A binder for this putative antirestriction protein from Enterobacterales faces a chemically mixed site, where helices and loops set aromatic and aliphatic side chains beside charges of both signs. The binder is a nanobody, and each candidate makes swaps in the parent, the best design so far. All structures and binding outcomes here are a computer model's predictions, not measurements.

Target: MNTQTPAAFHVDRYVKMRFLPMLFSHDYVRAEHNVFLYASRFLSGYDGCEWEFIVLKKGGGFMQPCAAEWHFVSPDNGADLALSAEAAGLVITALVLNHRSWMYDRHDEPELCEHYCQRFRQLLAYAETHCEAAAIFRALD

Starting nanobody: QVQLQESGGGLVQAGGSLRLSCAASGSRVFRYESTWYRQAPGKQREWVATMDIIGETEYASSVEGRFTLSRDNAKNTVYLQMNSLKPEDTAVYYCNLRSLFRQYWGQGTQVTVSS

Structure prediction before any mutation:
């Protein structure tokens, strides 16, 4: 038996109903849809796929698109960024978590806002230690 | 450095229309969440309307149905179309562009709606 949990690990799709509320609170259906919309906007060639669910040892998690590599297309029409599936998932999930935190702040939903802020901070802390951190933070910039 | 130039404010009669513009330089507007805020004298700044980075819009209840956000990526400009204006809409309107780590504000443009 593995005696140590890695910093990030995949969870079975059967636990999806526990993962999504953990990440997105009770509004997870709309949040999951945001993930798909953001992927469609920013990942070249995305037209739907199965997503993997990744839990972070120190709290939170992210969704990861299934292909091995993705090209993140910058809105500024600069060079695209080649990202692994994990890095692409980190970027897309971070963008959605941040967007939703701002949305709930504007609507005076402080508990939901704080939930998303916490998940965003947890995700960025993991991203800072990632081997693709430079590309991840360039995409988020 | 991103810089924002607001324009289109002025004096208008109640029931009239104005279109505010927020022209950006130094970066592309579609890279950012675009928001209009307004502030009347002696009041706190109030959120008016937001277009997120995927282009979906959201409005404060006080303006929904009367104000419309749009974006012209070729002109690198965000617009706020304000119809059916009321005296209560009188304020300085501020454009804000926001990404995860950066935020930029315009100087504001005065909108005055007379009865």
């Amino acid at each position: 038996m593995n005696t140590q949990t890695p910093a990030a690990f995949h969870v079975d799709r059967y636990v999806k109903m526990r993962f999504l509320p953990m990440l997105f609170s009770h509004d997870y259906v709309r949040a999951e849809h945001n993930v798909f919309l953001y992927a469609s906007r920013f990942l070249s060639g995305y037209d739907g796929c199965e997503w993997e669910f990744i839990v972070l040892k120190k709290g939170g998690g992210f969704m990861q698109p299934c292909a091995a590599e993705w090209h993140f297309v910058s809105p500024d029409n600069g060079a695209d960024l080649a990202l692994s599936a994990e890095a692409a998932g980190l970027v897309i999930t971070a963008l959605v978590l941040n967007h939703r935190s701002w949305m709930y702040d504007r609507h005076d939903e402080p508990e939901l806002c704080e939930h998303y802020c916490q998940r965003f901070r947890q995700l960025l802390a993991y991203a800072e230690t990632h081997c693709e951190a430079a590309a991840i933070f360039r995409a988020l910039d | 450095q991103v810089q924002l130039q607001e324009s289109g404010g002025g004096l208008v009669q109640a029931g009239g229309s104005l279109r505010l513009s927020c022209a950006a330089s130094g970066s592309r507007v579609f890279r950012y969440e675009s928001t209009w805020y307004r502030q009347a004298p002696g009041k706190q700044r109030e959120w008016v309307a937001t277009m997120d980075i995927i282009g979906e819009t959201e409005y404060a209840s006080s303006v929904e149905g009367r104000f419309t956000l749009s974006r012209d990526n070729a002109k690198n400009t965000v617009y706020l179309q304000m119809n059916s204006l009321k005296p209560e809409d009188t304020a300085v309107y501020y454009c804000n562009l926001r990404s995860l780590f950066r935020q930029y504000w315009g100087q504001g443009t005065q909108v005055t709606v007379s009865s």

Numbering runs sequentially along each chain, not by an antibody convention.

## Candidate 1

Problem: The nanobody's Arg31, in CDR1, rests on target Asp76 and hydrogen-bonds to the backbone of target Asp141. Phe101, in CDR3, lies against target Phe137 and Leu140. Would Arg31 to Leu with Phe101 to Asn tighten or loosen the grip?

Solution: Loosen it greatly, the model predicts, and it finds no reliable placement. Losing a positive charge near acids or a ring on a nonpolar patch could each be responsible.

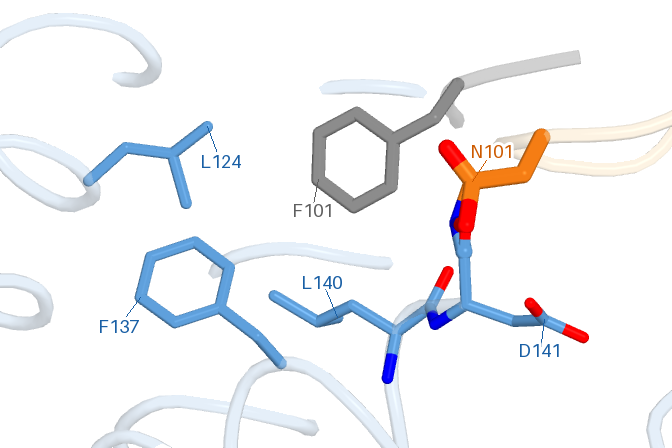
Phe101 to Asn near target Phe137 and Leu140, with the old side chain gray, the new orange and target residues blue. In every panel, a dashed line is a polar contact in that particular model; some don't hold up in repeat predictions, and the text doesn't count them.

## Candidate 2

Problem: Arg31 sits by target Asp76 and Asp141, while Glu58, in CDR2, salt-bridges to target Arg106 and hydrogen-bonds to His107. Is Arg31 to Glu with Glu58 to Met neutral for binding?

Solution: No, it is predicted to be very detrimental, leaving no trustworthy complex. Both swaps plausibly spoil charge matching: one puts an acid among acids, and the other deprives an arginine of its partner.

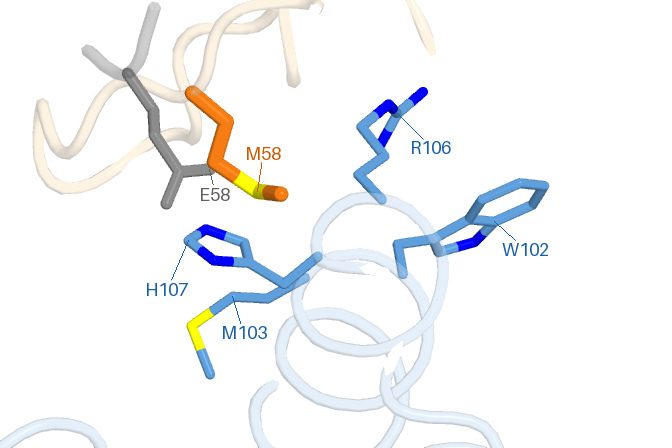
Glu58 to Met near target Arg106 and His107.

## Candidate 3

Problem: Arg28, in CDR1, touches target Asp76. Ile53, in CDR2, nestles against target Tyr38 and Phe42, its backbone hydrogen-bonded to Arg41. Could Arg28 to Ser with Ile53 to Leu cost some grip?

Solution: No, the modelled grip tightens, and this becomes the parent. Ser28 still touches target Asp76, and Leu53 meets the same rings, though the backbone bond drops out here. Leucine's shape may fit better, but neither swap is tested alone.

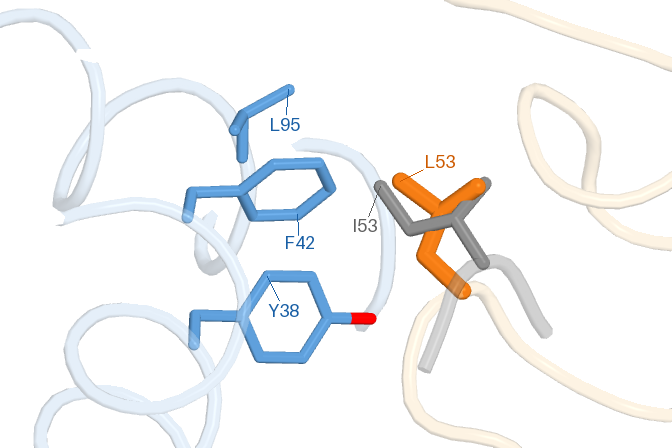
Ile53 to Leu near target Tyr38, Phe42 and Leu95.

## Candidate 4

Problem: Asp52, in CDR2, leans on target His99, and Leu53 on target Tyr38 and Phe42. Say what Asp52 to His with Leu53 to Glu does to the interaction.

Solution: It loosens the predicted interaction sharply. His52 hydrogen-bonds to target His99 and Glu53 to target Tyr38, but the nanobody's Glu33 loses its hold on target His99 and Trp102. The new bonds probably cannot repay the cost of pressing a charge against aromatic rings.

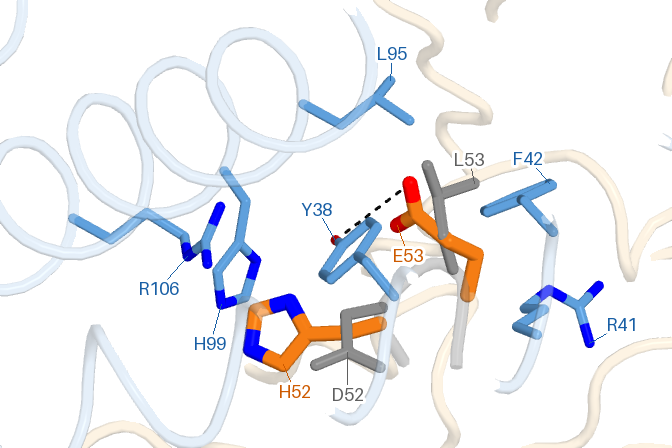
Leu53 to Glu and Asp52 to His near target Tyr38, Phe42 and His99.

## Candidate 5

Problem: Ser28 touches target Asp76, and Phe101 now covers target Leu124, Phe137, Leu140 and Asp141. Would Ser28 to Thr with Phe101 to Leu tighten or loosen the grip?

Solution: Loosen it, by prediction. Thr28 makes no lasting contact, and Leu101 only grazes the patch. The smaller side chain may fill it less well, though the blame cannot be divided.

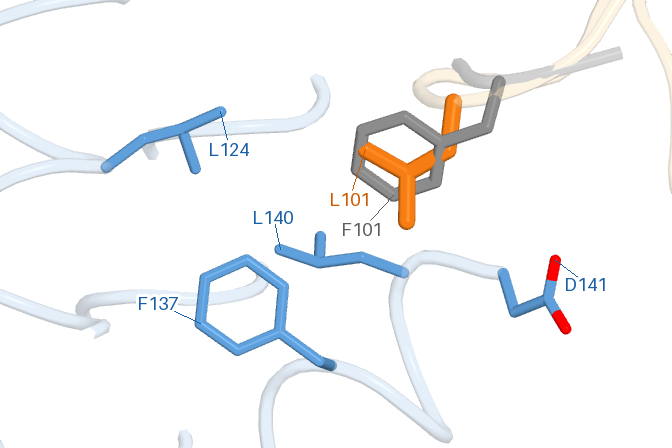
Phe101 to Leu near target Leu124, Phe137 and Leu140.

## Candidate 6

Problem: Leu53 meets target Tyr38 and Phe42, while Leu100, in CDR3, tucks against target Asn98, Phe120 and Leu140. Is Leu53 to Ser with Leu100 to Glu a neutral change?

Solution: No, it is computed to be severely detrimental, with no convincing binding arrangement. Both swaps offer polar groups to largely oily surfaces, which likely favors staying in water.

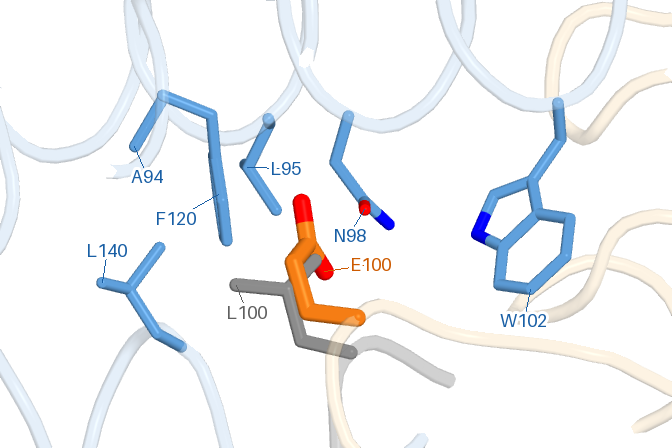
Leu100 to Glu near target Asn98, Phe120 and Leu140.

## Candidate 7

Problem: Leu100 and Phe101 together cover the target patch around Phe120, Leu124, Phe137 and Leu140. Could Leu100 to Tyr with Phe101 to Leu cost some grip?

Solution: No, the expected grip stays about as before, and the parent stands. Tyr100 reaches target Phe120, Leu124 and Leu140, while Leu101 merely brushes target Asp141. A ring gained at one position may offset the ring lost next door.

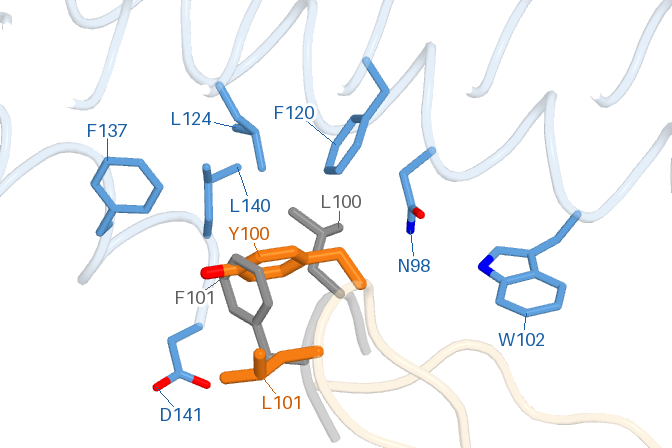
Leu100 to Tyr and Phe101 to Leu near target Phe120, Leu124, Phe137 and Leu140.

## Candidate 8

Problem: Ile54, in CDR2, lies along target Leu37, Tyr38 and Arg41, and Leu100 against target Asn98, Phe120 and Leu140. Say what Ile54 to Val with Leu100 to Asp does to the interaction.

Solution: It loosens the modelled interaction drastically, and no dependable placement emerges. Valine only trims a methyl group, so the likelier cause is burying an acid at position 100.

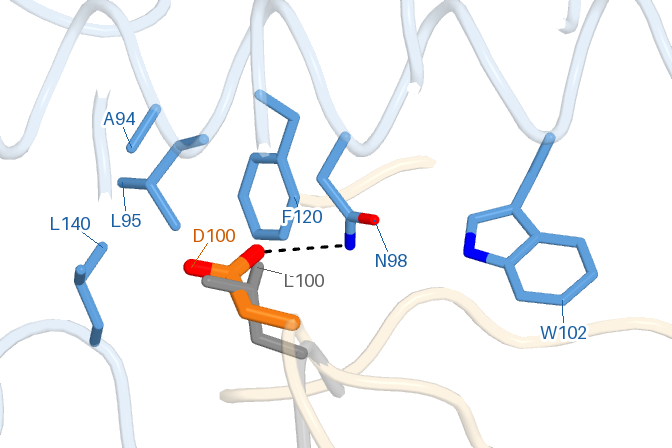
Leu100 to Asp near target Asn98, Phe120 and Leu140.

## Candidate 9

Problem: Asp52 touches target His99, and Ile54 target Leu37, Tyr38 and Arg41. Would Asp52 to Gly with Ile54 to Phe tighten or loosen the grip?

Solution: Loosen it considerably, in the prediction. Gly52 falls out of contact, while Phe54 keeps isoleucine's partners. Glycine may leave a gap or slacken the loop, or the ring may be too bulky.

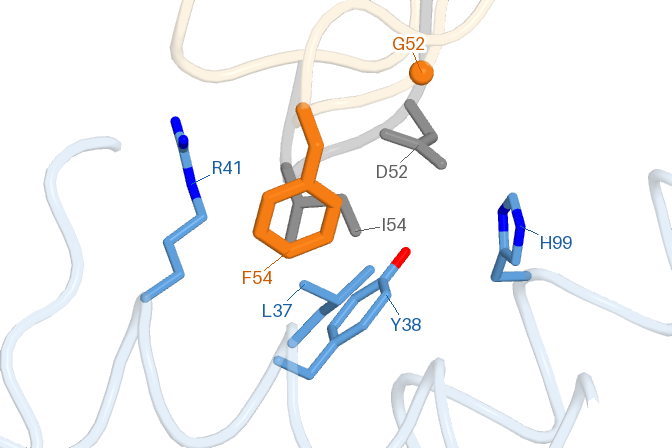
Ile54 to Phe and Asp52 to Gly near target Leu37, Tyr38, Arg41 and His99.

## Candidate 10

Problem: Asp52 rests on target His99, and Phe101 on target Leu124, Phe137, Leu140 and Asp141. Is Asp52 to Leu with Phe101 to Trp neutral for binding?

Solution: No, it is predicted to be detrimental. Both newcomers keep the old partners, and Trp101 adds a hydrogen bond to the backbone of target Leu140. However, the nanobody's Arg98 now lies near target Arg106, and their repulsion may contribute.

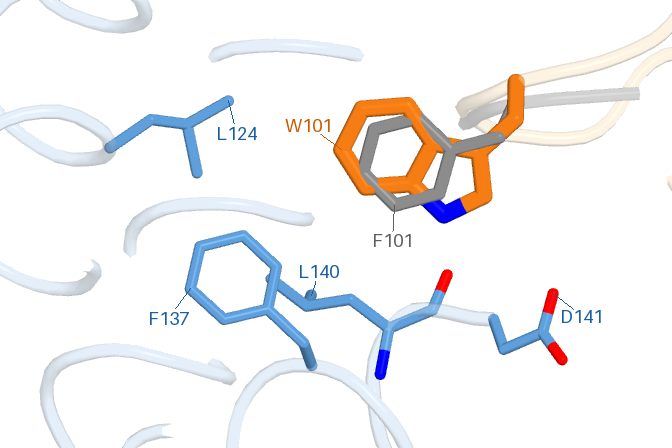
Phe101 to Trp near target Leu124, Phe137 and Leu140.

## Candidate 11

Problem: Phe30, in CDR1, skims target Arg41, and Arg102, in CDR3, salt-bridges to target Asp141. Could Phe30 to Tyr with Arg102 to Asp cost some grip?

Solution: No, the computed grip is about unchanged, and the parent stays. Tyr30 settles on target Asp76, while Asp102 faces the like charge of target Asp141. The contacts do not explain why this reversal is tolerated.

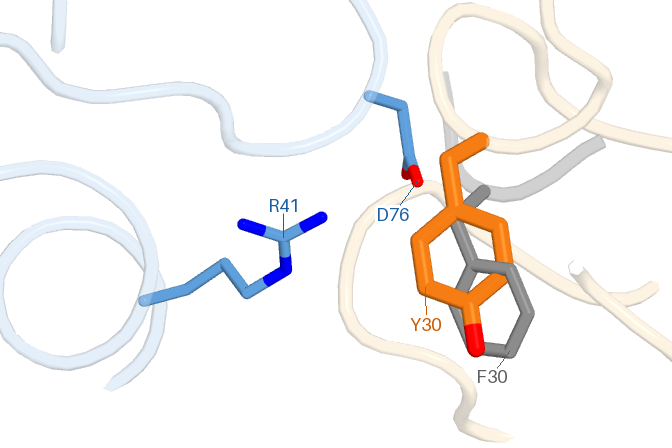
Phe30 to Tyr near target Arg41 and Asp76.

## Candidate 12

Problem: Glu33, in CDR1, salt-bridges to target Arg106, hydrogen-bonds to His99 and touches Trp102. Leu100 meets target Asn98, Phe120 and Leu140. Say what Glu33 to Lys with Leu100 to Tyr does to the interaction.

Solution: It loosens the predicted interaction severely, leaving the complex uncertain. Tyr100 is tolerated in candidate 7, albeit beside Leu101, so suspicion falls on Lys33 repelling target Arg106.

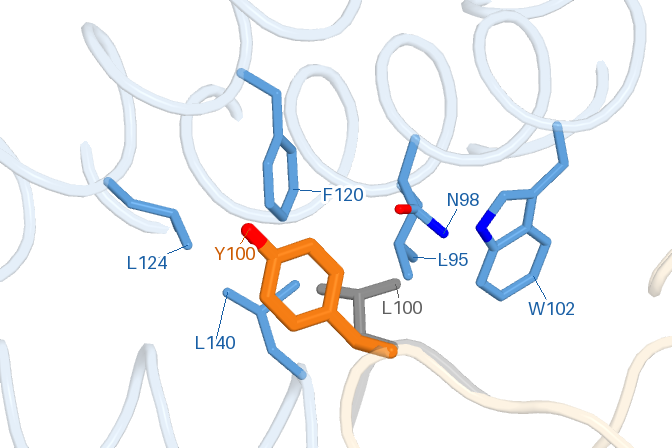
Leu100 to Tyr, laid onto the parent's pose, near target Phe120, Leu124 and Leu140.

## Candidate 13

Problem: Gly55, in CDR2, has no regular target partner, and Glu58 salt-bridges to target Arg106. Would Gly55 to Glu with Glu58 to Asp tighten or loosen the grip?

Solution: Tighten it, the model predicts, making this the parent. Glu55 forms a salt bridge with target Arg41. Asp58 keeps the bridge to target Arg106 and hydrogen-bonds to His107. Either acid could help by complementing this basic stretch.

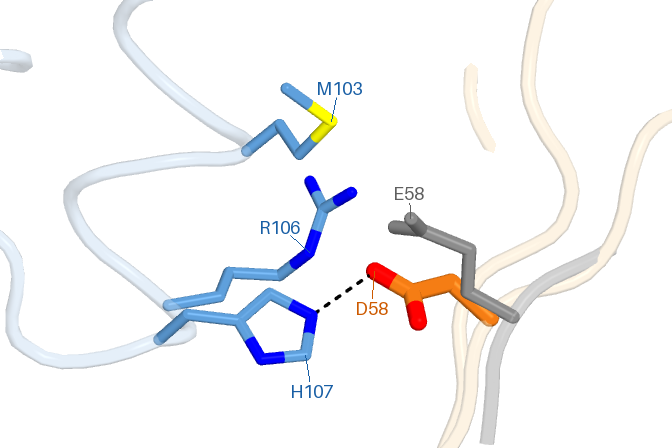
Glu58 to Asp near target Arg106 and His107.

## Candidate 14

Problem: Arg31 now salt-bridges to target Asp76, and Leu100 touches target Asn98, Phe120 and Leu140. Is Arg31 to Lys with Leu100 to Val a neutral change?

Solution: No, it is predicted to be beneficial, and both swaps carry forward. Val100 keeps leucine's partners, Lys31 only brushes target Asp76 and Asp141, and Asp58 loses its bridge to target Arg106. Both swaps preserve chemical character, but the contacts leave the gain unexplained.

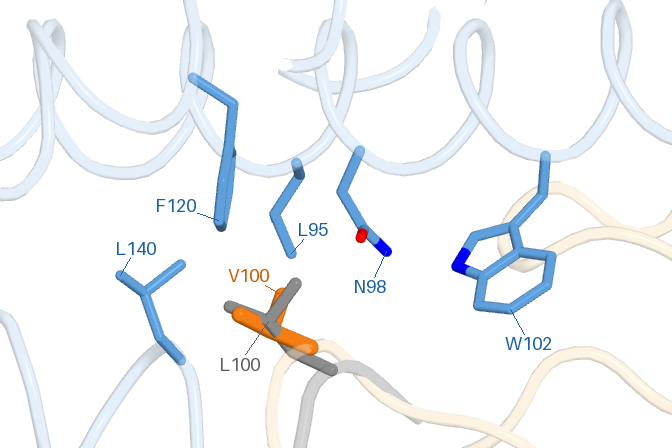
Leu100 to Val near target Asn98, Phe120 and Leu140.

## Candidate 15

Problem: Ile54 lies on target Leu37, Tyr38 and Arg41, while Ser99, in CDR3, grazes target Asn98. Could Ile54 to Val with Ser99 to Gly cost some grip?

Solution: No, the modelled grip stays much the same, and the parent is kept. Both positions retain their partners, so the trimmed atoms probably add little. This also supports blaming Asp100 in candidate 8.

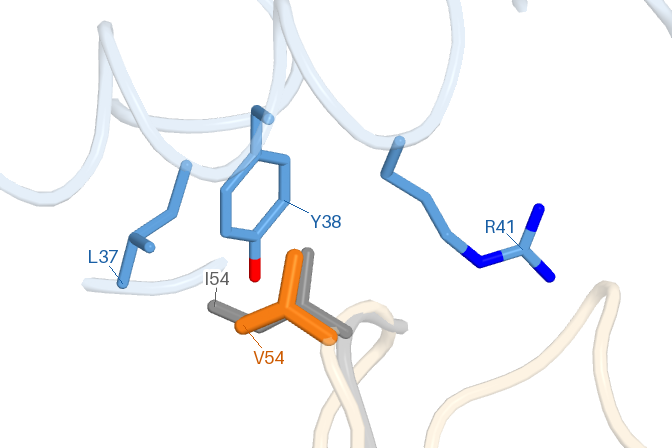
Ile54 to Val near target Leu37, Tyr38 and Arg41.

## Candidate 16

Problem: Phe30 now rests on target Pro75, and Thr57, in CDR2, has no consistent target contact. Say what Phe30 to Gly with Thr57 to Ile does to the interaction.

Solution: Nothing notable; the predicted interaction holds, as does the parent. Neither new residue engages the target steadily, which suggests that the ring at position 30 is peripheral.

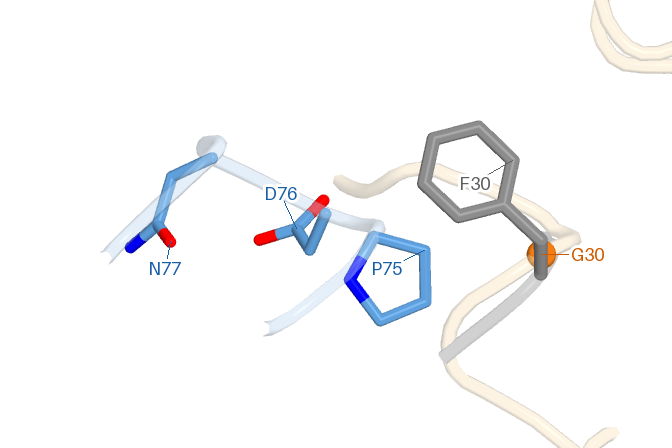
Phe30 to Gly near target Pro75 and Asp76.

## Candidate 17

Problem: Asp52 touches target His99, and Ile54 target Leu37, Tyr38 and Arg41. Would Asp52 to Phe with Ile54 to Val tighten or loosen the grip?

Solution: Neither, likely, according to the model, so the parent remains. Phe52 spans target His99 and Met103, Val54 keeps target Leu37 and Tyr38, and Glu33 loses its hydrogen bond to target His99. Added packing may balance the lost bond.

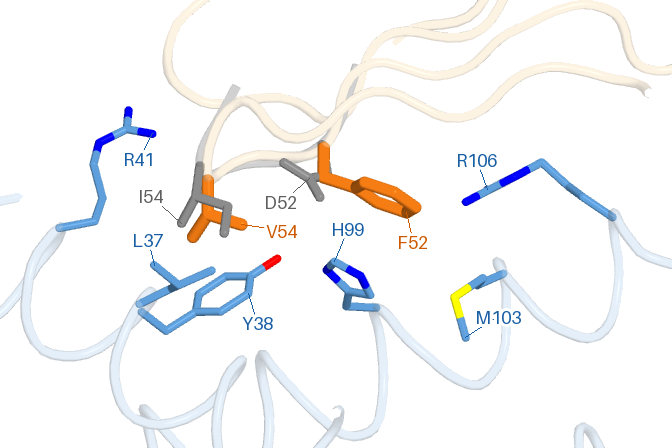
Ile54 to Val and Asp52 to Phe near target Leu37, Tyr38, His99 and Met103.

## What the target asks for

The best design is candidate 14, predicted to bind far better than the start, with a confidently modelled interface. It carries Arg28 to Ser, Arg31 to Lys, Ile53 to Leu, Gly55 to Glu, Glu58 to Asp and Leu100 to Val.

Final nanobody: QVQLQESGGGLVQAGGSLRLSCAASGSSVFKYESTWYRQAPGKQREWVATMDLIEETDYASSVEGRFTLSRDNAKNTVYLQMNSLKPEDTAVYYCNLRSVFRQYWGQGTQVTVSS

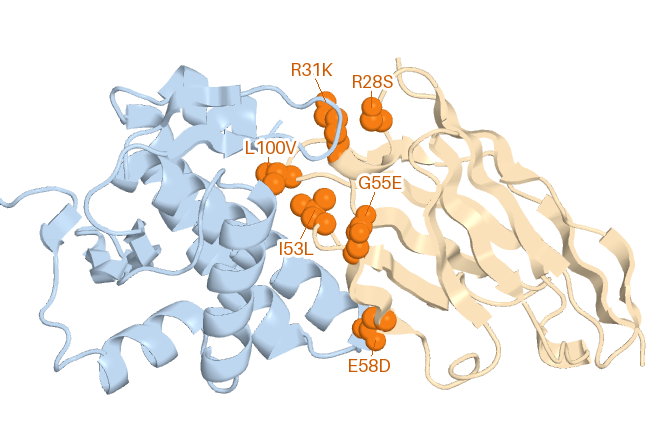
The final complex, with the target pale blue, the nanobody pale orange and side chains that differ from the start as orange spheres.

The predictions favor nonpolar side chains on two target patches. Leu53 and Ile54, or valine at 54, suit the surface of target Leu37, Tyr38 and Phe42. Val100 and Phe101 suit that of target Phe120, Leu124, Phe137 and Leu140, and leucine at 101 is tolerated only in the candidate with Tyr100.

They also favor acids, Glu33 and Asp58, facing target His99, Arg106 and His107, and a positive residue at 31. Glu55 may help, though its salt bridge does not persist in the final model. Position 52 accepts aspartate or phenylalanine against target His99, while nanobody positions 30, 57, 99 and 102 appear permissive.

With the caution that every swap comes paired with another, the predictions argue against acids at 53 or 100, small polar residues at 53 or 101, glycine at 52 combined with a ring at 54, and charge reversals at 31 or 33.